# Nanobody design against an Enterobacterales periplasmic fimbrial chaperone

Target, the periplasmic fimbrial chaperone protein: MKGTPEDVAGNLRWVETGNKLKVENPTPFYMNLASVTVGGKPITGLEYIPPFADKTLNMPGGTRGDIEWSIITDFGGESHPFHYVLK

Starting nanobody (numbered sequentially, like the target): QVKLEESGGGLVQAGRSLRLSCAASEHIDSDVPMGWFRQAPGKERESVAVISESISAISYADSVKGRFTISRDNAKKTLYLQMNSLKPEDTAVYYCAARNFSRGEGVSWGQGTQVTVSS

In silico complex, binder last:
Amino acid sequence: MKGTPEDVAGNLRWVETGNKLKVENPTPFYMNLASVTVGGKPITGLEYIPPFADKTLNMPGGTRGDIEWSIITDFGGESHPFHYVLK
Amino acid sequence: QVKLEESGGGLVQAGRSLRLSCAASEHIDSDVPMGWFRQAPGKERESVAVISESISAISYADSVKGRFTISRDNAKKTLYLQMNSLKPEDTAVYYCAARNFSRGEGVSWGQGTQVTVSS
């Protein structure tokens, strides 16, 4: 068993409901979000997500689309982007 | 929700070891993360060790790395925490937890087991 937050950050789950964006962290690691976009539009008010936790972020009205995100790695840099397709 | 029951806590001298067990009331799928959390008096509950078998990942709090080992025995439906080289700072109530995100559930918590480490 091993890994870093970056190795498993692709496992974050995303749920859009109305003007809210919920992120769920089923991984063992704290996930410190560096960037989040929905349909190419950035989401502000980013938070870190503890293991087993979820957090709700506000979306601008009318925002829809695929989600891309990155995290702050254990070394302080920004990870490669991760991608989730909403339907 | 699954019911979780911790055992194995107690009073021990610093430097000694304890093994905590958490019995689950039913089988828990491999994609359901499980973990140990602890709460010392006057402090917030903190993550100690978390395991997710489906993604082959384990994490430990920095304060316990190298001393504590989490493991899961699916045949016995039991989660373990081996705690070596215990310190007074490890004194807390230890809770077992699981969260089935696929079912839309909140965290299932055990009742807690007290660990007290004397100097």
């Amino acid at each position: 068993m091993k890994g870093t937050p970056e190795d498993v950050a692709g496992n974050l789950r995303w749920v859009e409901t109305g003007n809210k964006l919920k992120v769920e962290n089923p991984t063992p690691f704290y996930m410190n979000l560096a960037s989040v976009t929905v349909g190419g539009k950035p989401i502000t008010g980013l938070e870190y997500i503890p293991p087993f936790a979820d957090k709700t972020l506000n979306m601008p009205g009318g925002t829809r689309g695929d989600i891309e995100w990155s995290i702050i790695t254990d070394f302080g840099g920004e990870s490669h982007p991760f991608h989730y397709v909403l339907k | 929700q699954v019911k979780l029951e911790e055992s194995g806590g107690g009073l021990v001298q610093a430097g000694r070891s304890l093994r905590l067990s958490c019995a689950a009331s039913e089988h828990i799928d491999s994609d359901v993360p499980m973990g140990w959390f602890r709460q010392a008096p006057g402090k917030e509950r903190e993550s100690v060790a978390v395991i997710s078998e489906s993604i082959s990942a384990i994490s430990y709090a920095d304060s316990v790395k190298g001393r504590f080992t989490i493991s899961r025995d699916n045949a016995k439906k039991t989660l373990y925490l081996q705690m070596n080289s215990l310190k007074p700072e490890d004194t807390a109530v230890y809770y077992c937890a699981a969260r089935n995100f696929s079912r839309g559930e909140g965290v299932s918590w055990g009742q807690g087991t007290q660990v007290t480490v004397s100097s």

All structures and binding effects described here were computed, not measured.

## CDR1 and CDR2 along the target's proline-rich loop

Round 1 combined the binder mutations P33→R, S52→N and E105→F. P33 in CDR1 had packed against target P26 and F52, S52 in CDR2 had rested on target P28, and E105 in CDR3 had no consistent partner. Computed binding fell sharply, and the variant could not be placed reliably. A long, charged arginine may have suited the nonpolar rings poorly, but the mutations could not be judged separately.

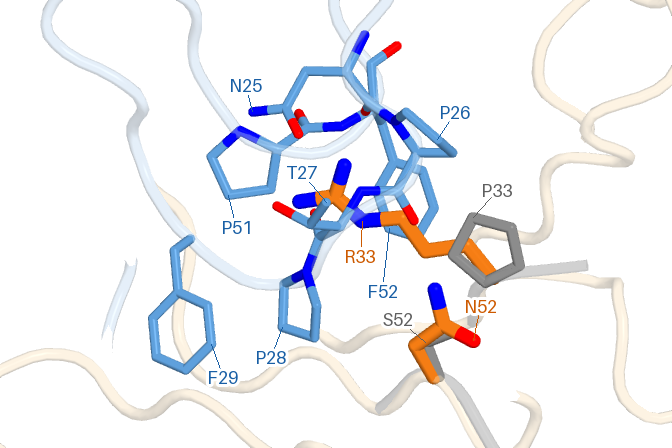
P33→R and S52→N laid onto the earlier pose near target P26, P28 and F52, with old side chains gray, new ones orange and target residues blue. Dashes in these pictures mark polar contacts in a single prediction; a bond that most other predictions lack is treated as absent in the text.

Round 2 made the single mutation I55→H in CDR2, where the isoleucine had touched target T27 and the helix residues V8 and N11. The calculation strongly disfavored it and gave no dependable pose. A flat, polar imidazole probably could not replace the branched hydrocarbon against this surface.

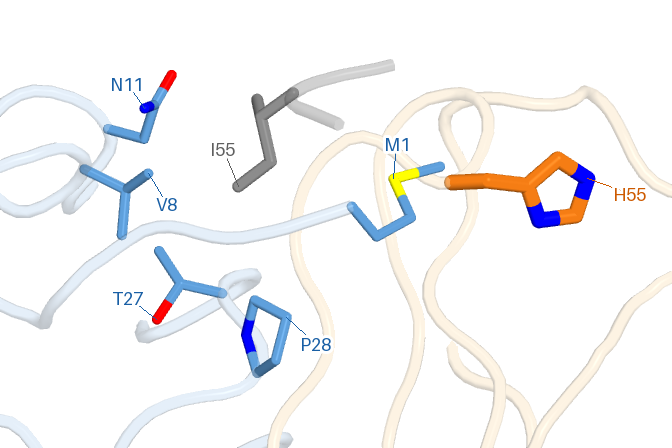
I55→H laid onto the earlier pose beside target V8, N11 and T27.

Round 3 tested S56→D, at a binder serine that had lain against target M1. Computed binding went up, and the variant became the incumbent. D56 kept the M1 contact and formed a backbone-to-backbone hydrogen bond with target K2, while binder I55 gained contact with target P26. Because that bond did not use the carboxylate, the benefit may have come from a small shift in the loop.

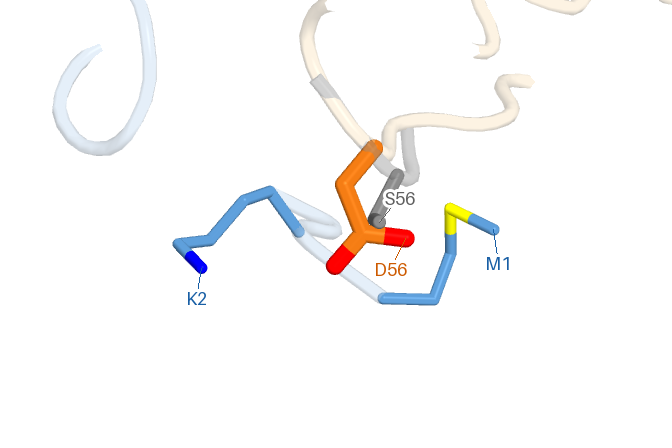
S56→D beside target M1 and K2.

Round 4 paired P33→I with the reversion D56→S. The binder's proline had contacted target P26 and F52, and its aspartate had engaged target M1 and K2. The variant outperformed the incumbent in silico and replaced it. I33 added target T27 to the proline's contacts, binder F101 picked up target A53, and S56 only grazed M1. This design differed from the start by P33→I alone, so its advantage over the start belonged to the isoleucine, which likely filled the space between the target's loop and F52 more fully.

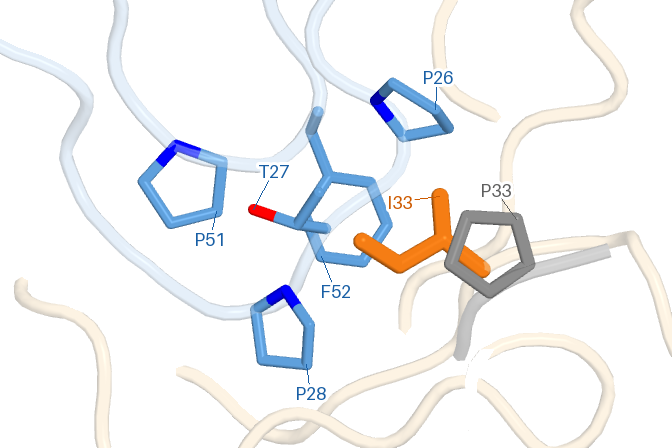
P33→I among target P26, T27, P28 and F52.

## The CDR2 tip and the CDR3 flank

Round 5 introduced I55→Y, S56→Y and R99→Q. Binder I55 had packed on target V8, N11, P26 and T27, and S56 had brushed M1. R99 in CDR3 had lain against target F52, hydrogen-bonded to its backbone and formed a salt bridge with target D54. The variant was predicted to bind much more weakly, and its placement was uncertain. Glutamine cannot form that salt bridge, and the adjacent tyrosines may have crowded the CDR2 tip, though neither effect was isolated.

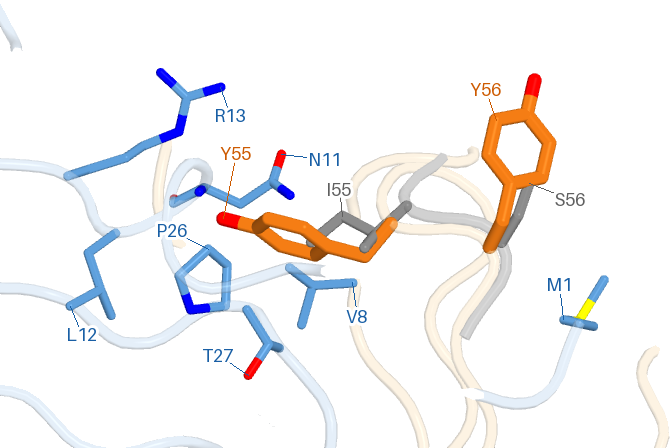
I55→Y and S56→Y laid onto the earlier pose near target M1, V8, N11 and T27.

Round 6 combined I33→H with V107→Y. Both original binder residues had touched target F52, with I33 also reaching P26 and T27. The pair underperformed badly in silico, leaving no trustworthy model of the complex. Aromatic rings with polar groups may have fitted poorly where compact aliphatic side chains had flanked F52, and either mutation could have been responsible.

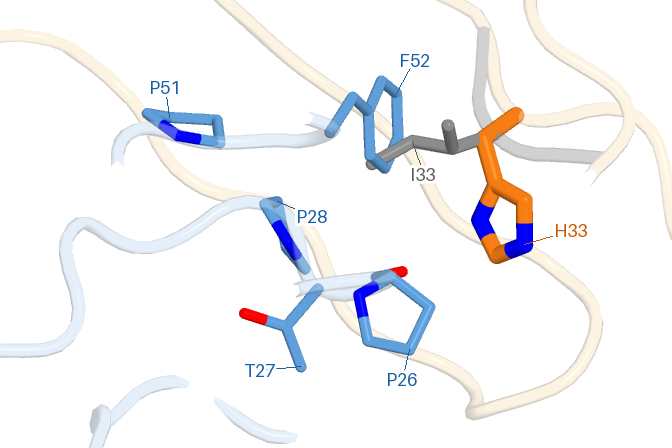
I33→H near target P26, T27 and F52.

Round 7 changed CDR2 with V50→F, S52→M and I55→S. Binder V50 had contacted target P28 and F52, S52 had contacted P28, and I55 had spanned the target's helix and loop. Computed binding dropped steeply, with no settled pose. A plausible reading was that the variant added bulk where P28 already sat close, while removing nonpolar surface beside V8.

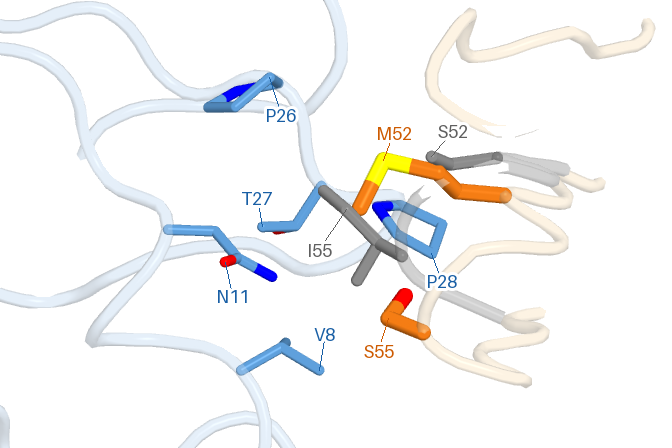
I55→S and S52→M near target V8, N11, T27 and P28.

Round 8 tried S52→R and S56→G, at binder serines that had packed on target P28 and lightly touched M1, respectively. The variant was heavily disfavored by the calculation, which found no convincing arrangement for it. Arginine may have been too large for the space beside P28, and glycine may have loosened the loop.

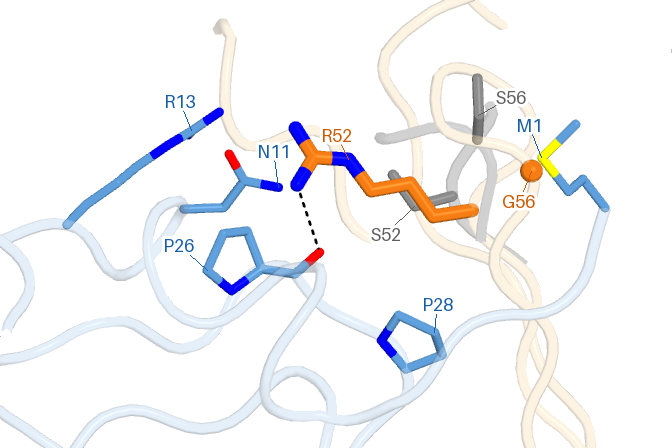
S52→R and S56→G near target M1, N11 and P28.

Round 9 made I55→T alone, at the binder position touching target V8, N11, P26 and T27. Predicted binding was far weaker. T55 kept only the N11 contact. Threonine shares isoleucine's β-branch but is shorter and carries a hydroxyl, so branching alone appeared insufficient without the reach and nonpolar surface.

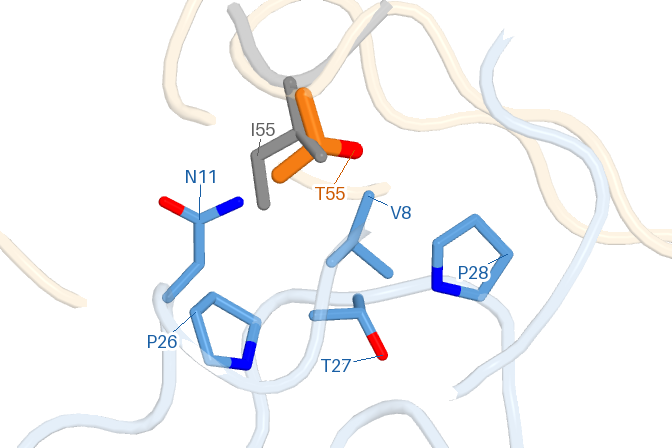
I55→T beside target V8, N11, P26 and T27.

Round 10 joined I55→M with F101→I. Binder I55 had bridged the same helix and loop, while F101 in CDR3 had covered target E24, N25, P26, F52 and A53. Computed binding went down by a wide margin, and no reliable pose emerged. Both replacements were hydrophobic, which suggested that shape mattered too: methionine is more flexible than isoleucine, and isoleucine lacks phenylalanine's broad face. Their separate costs remained unknown.

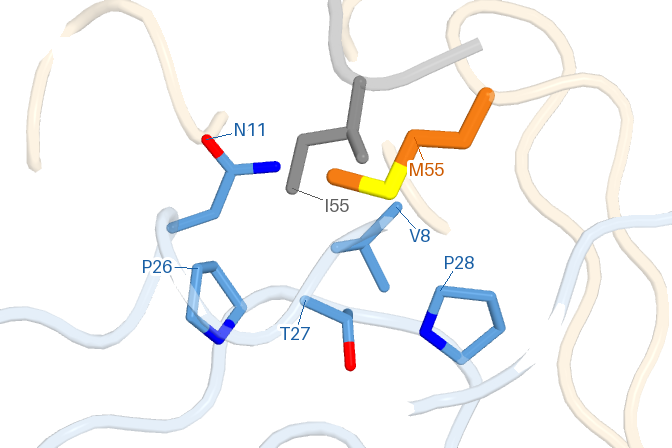
I55→M near target V8, N11, P26 and T27.

## Binder position 33 and its surroundings

Round 11 brought together I33→L, I51→L and N100→D. Binder I33 had packed on target P26, T27 and F52, I51 had only skimmed target P28, and N100 had made no lasting contact. The variant was predicted to bind more tightly, and all three mutations passed into the new incumbent. L33 retained the earlier contacts and added target P28 and P51, whereas L51 and D100 stayed as peripheral as their predecessors. Leucine branches farther from the backbone and may have reached deeper among the prolines, but the gain could be credited only to the set.

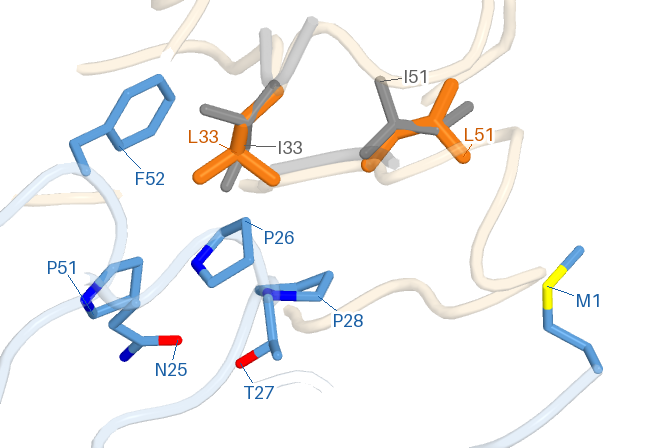
I33→L and I51→L near target P26, P28, P51 and F52.

Round 12 tested L33→M with S59→T. Binder L33 had contacted target P26, T27, P28, P51 and F52. S59 had packed on target P28 and F29 and hydrogen-bonded to the P28 backbone. Despite the conservative chemistry, the variant greatly underperformed the incumbent in silico. Both new residues kept all of those contacts, so the contacts did not explain the loss.

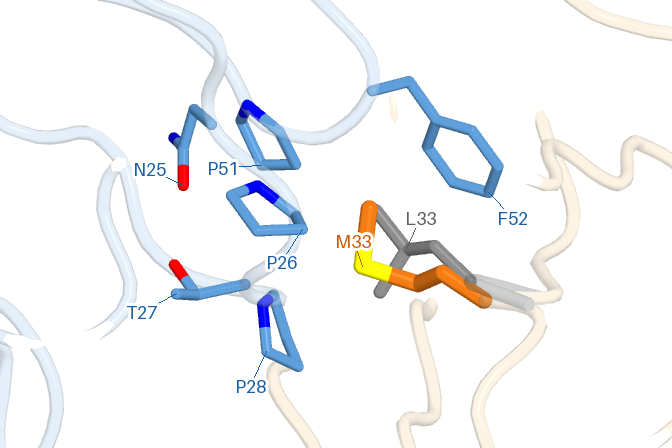
L33→M among target P26, T27, P28, P51 and F52.

Round 13 combined L33→N, F101→Y and V107→S. All three original binder residues had touched target F52, with L33 also lying along P26 to P28 and F101 along E24 to P26. The calculation disfavored the variant strongly and could not position it with confidence. Each mutation added a polar group around F52, where burial without a hydrogen-bond partner would probably be costly.

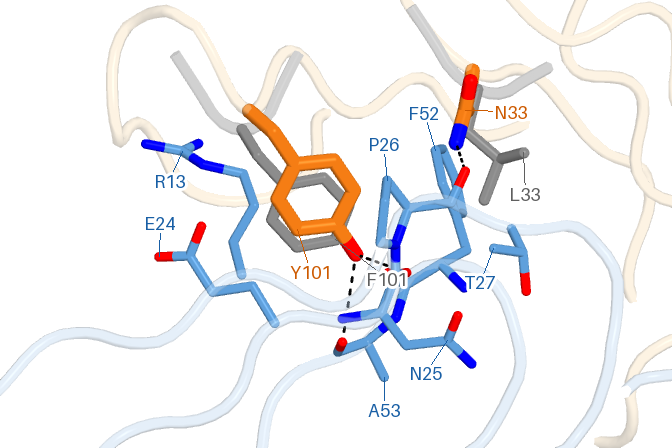
F101→Y and L33→N near target E24, N25, P26 and F52.

## The target's helix, P28 and the F52 patch

Round 14 examined I55→Y on its own, again replacing the binder isoleucine that touched target V8, N11, P26 and T27. Computed binding went down. Y55 held N11 and P26 but lost V8 and T27. The drop was milder than with histidine or threonine, although those were tested on earlier incumbents. Tyrosine's ring perhaps preserved some packing without matching the shape of the site.

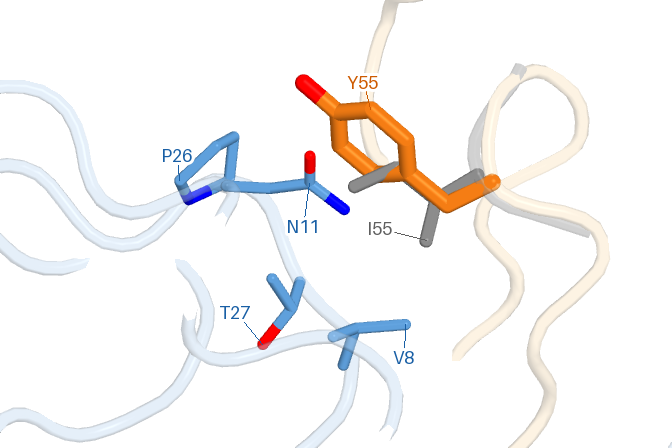
I55→Y beside target V8, N11, P26 and T27.

Round 15 made V107→A in CDR3, where the valine had packed against target F52. The variant was predicted to bind more weakly. A107 scarcely reached the ring, suggesting that valine's methyl groups supplied useful packing there.

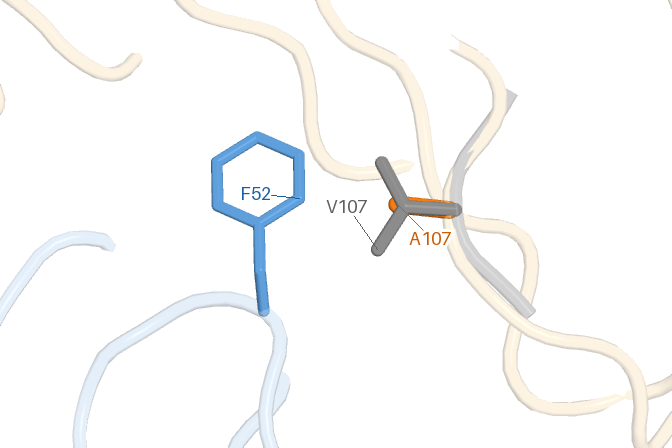
V107→A beside target F52.

Round 16 paired G35→I with A97→L. Binder G35 had been in marginal contact with target F52, and A97 had packed against it. Computed binding declined severely, and the pose was unresolved. These small residues probably left room for the target's ring, and enlarging them together may have filled the space it needed.

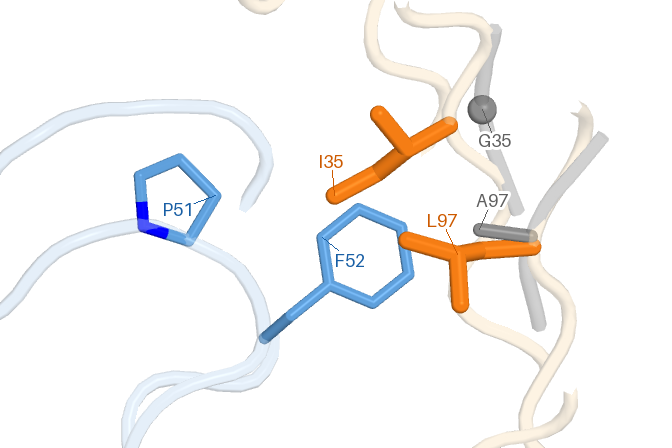
A97→L and G35→I laid onto the earlier pose near target P51 and F52.

Round 17 tested S52→W, at the binder serine resting on target P28. It fell far short of the incumbent in silico. W52 touched target N11, P26 and T27 as well as P28, but binder I55 lost its contact with T27. The indole seemed to compete for surface that I55 already used, so a wider footprint did not mean a better fit.

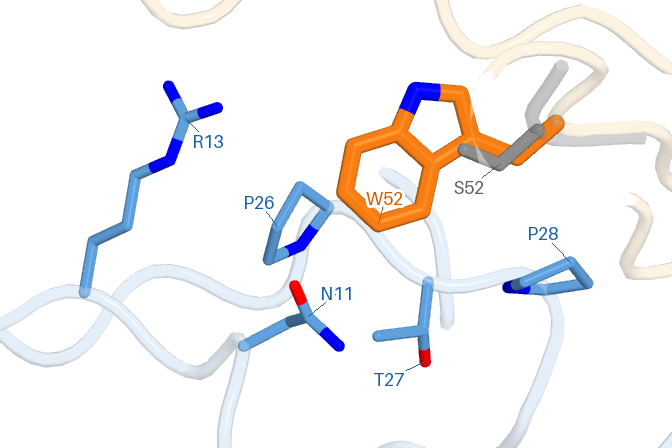
S52→W near target N11, P26, T27 and P28.

## What the target wants from a binder

The best design was the round 11 incumbent, carrying P33→L, I51→L and N100→D relative to the start. It was predicted to bind far more tightly than the starting nanobody, and its interface was modelled with confidence.

Final nanobody: QVKLEESGGGLVQAGRSLRLSCAASEHIDSDVLMGWFRQAPGKERESVAVLSESISAISYADSVKGRFTISRDNAKKTLYLQMNSLKPEDTAVYYCAARDFSRGEGVSWGQGTQVTVSS

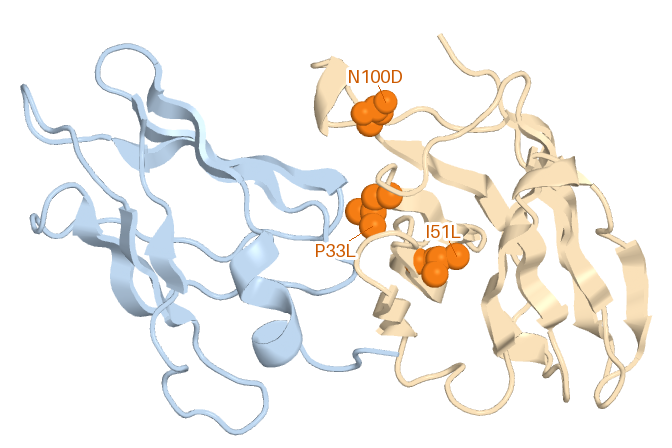
The whole final complex, with the target pale blue, the binder pale orange and the side chains that differ from the start as orange spheres.

The predictions favored a close, nonpolar fit around target F52 and the P26 to P28 loop. Binder position 33 did best with a branched aliphatic side chain, with leucine in the top design. Binder F37, V50, A97, F101 and V107 completed the enclosure of F52, and valine was preferred to alanine at 107. At binder position 55, isoleucine linked the target's helix to its loop and was favored over every replacement tested alone.

The favored design also kept binder R99 paired with target D54 and the F52 backbone, and binder S59 bonded to the target's P28 backbone, although neither was mutated alone. Binder position 56 accepted serine or aspartate. The final model showed the backbone bond to target K2 with serine, so that bond did not require the acid.

The calculations argued against bulk at binder position 52, where serine sat close to target P28, and against shorter, polar or aromatic replacements at 55. With less certainty, because the mutations came in groups, they also disfavored polar side chains around target F52 and larger residues at binder positions 35 and 97.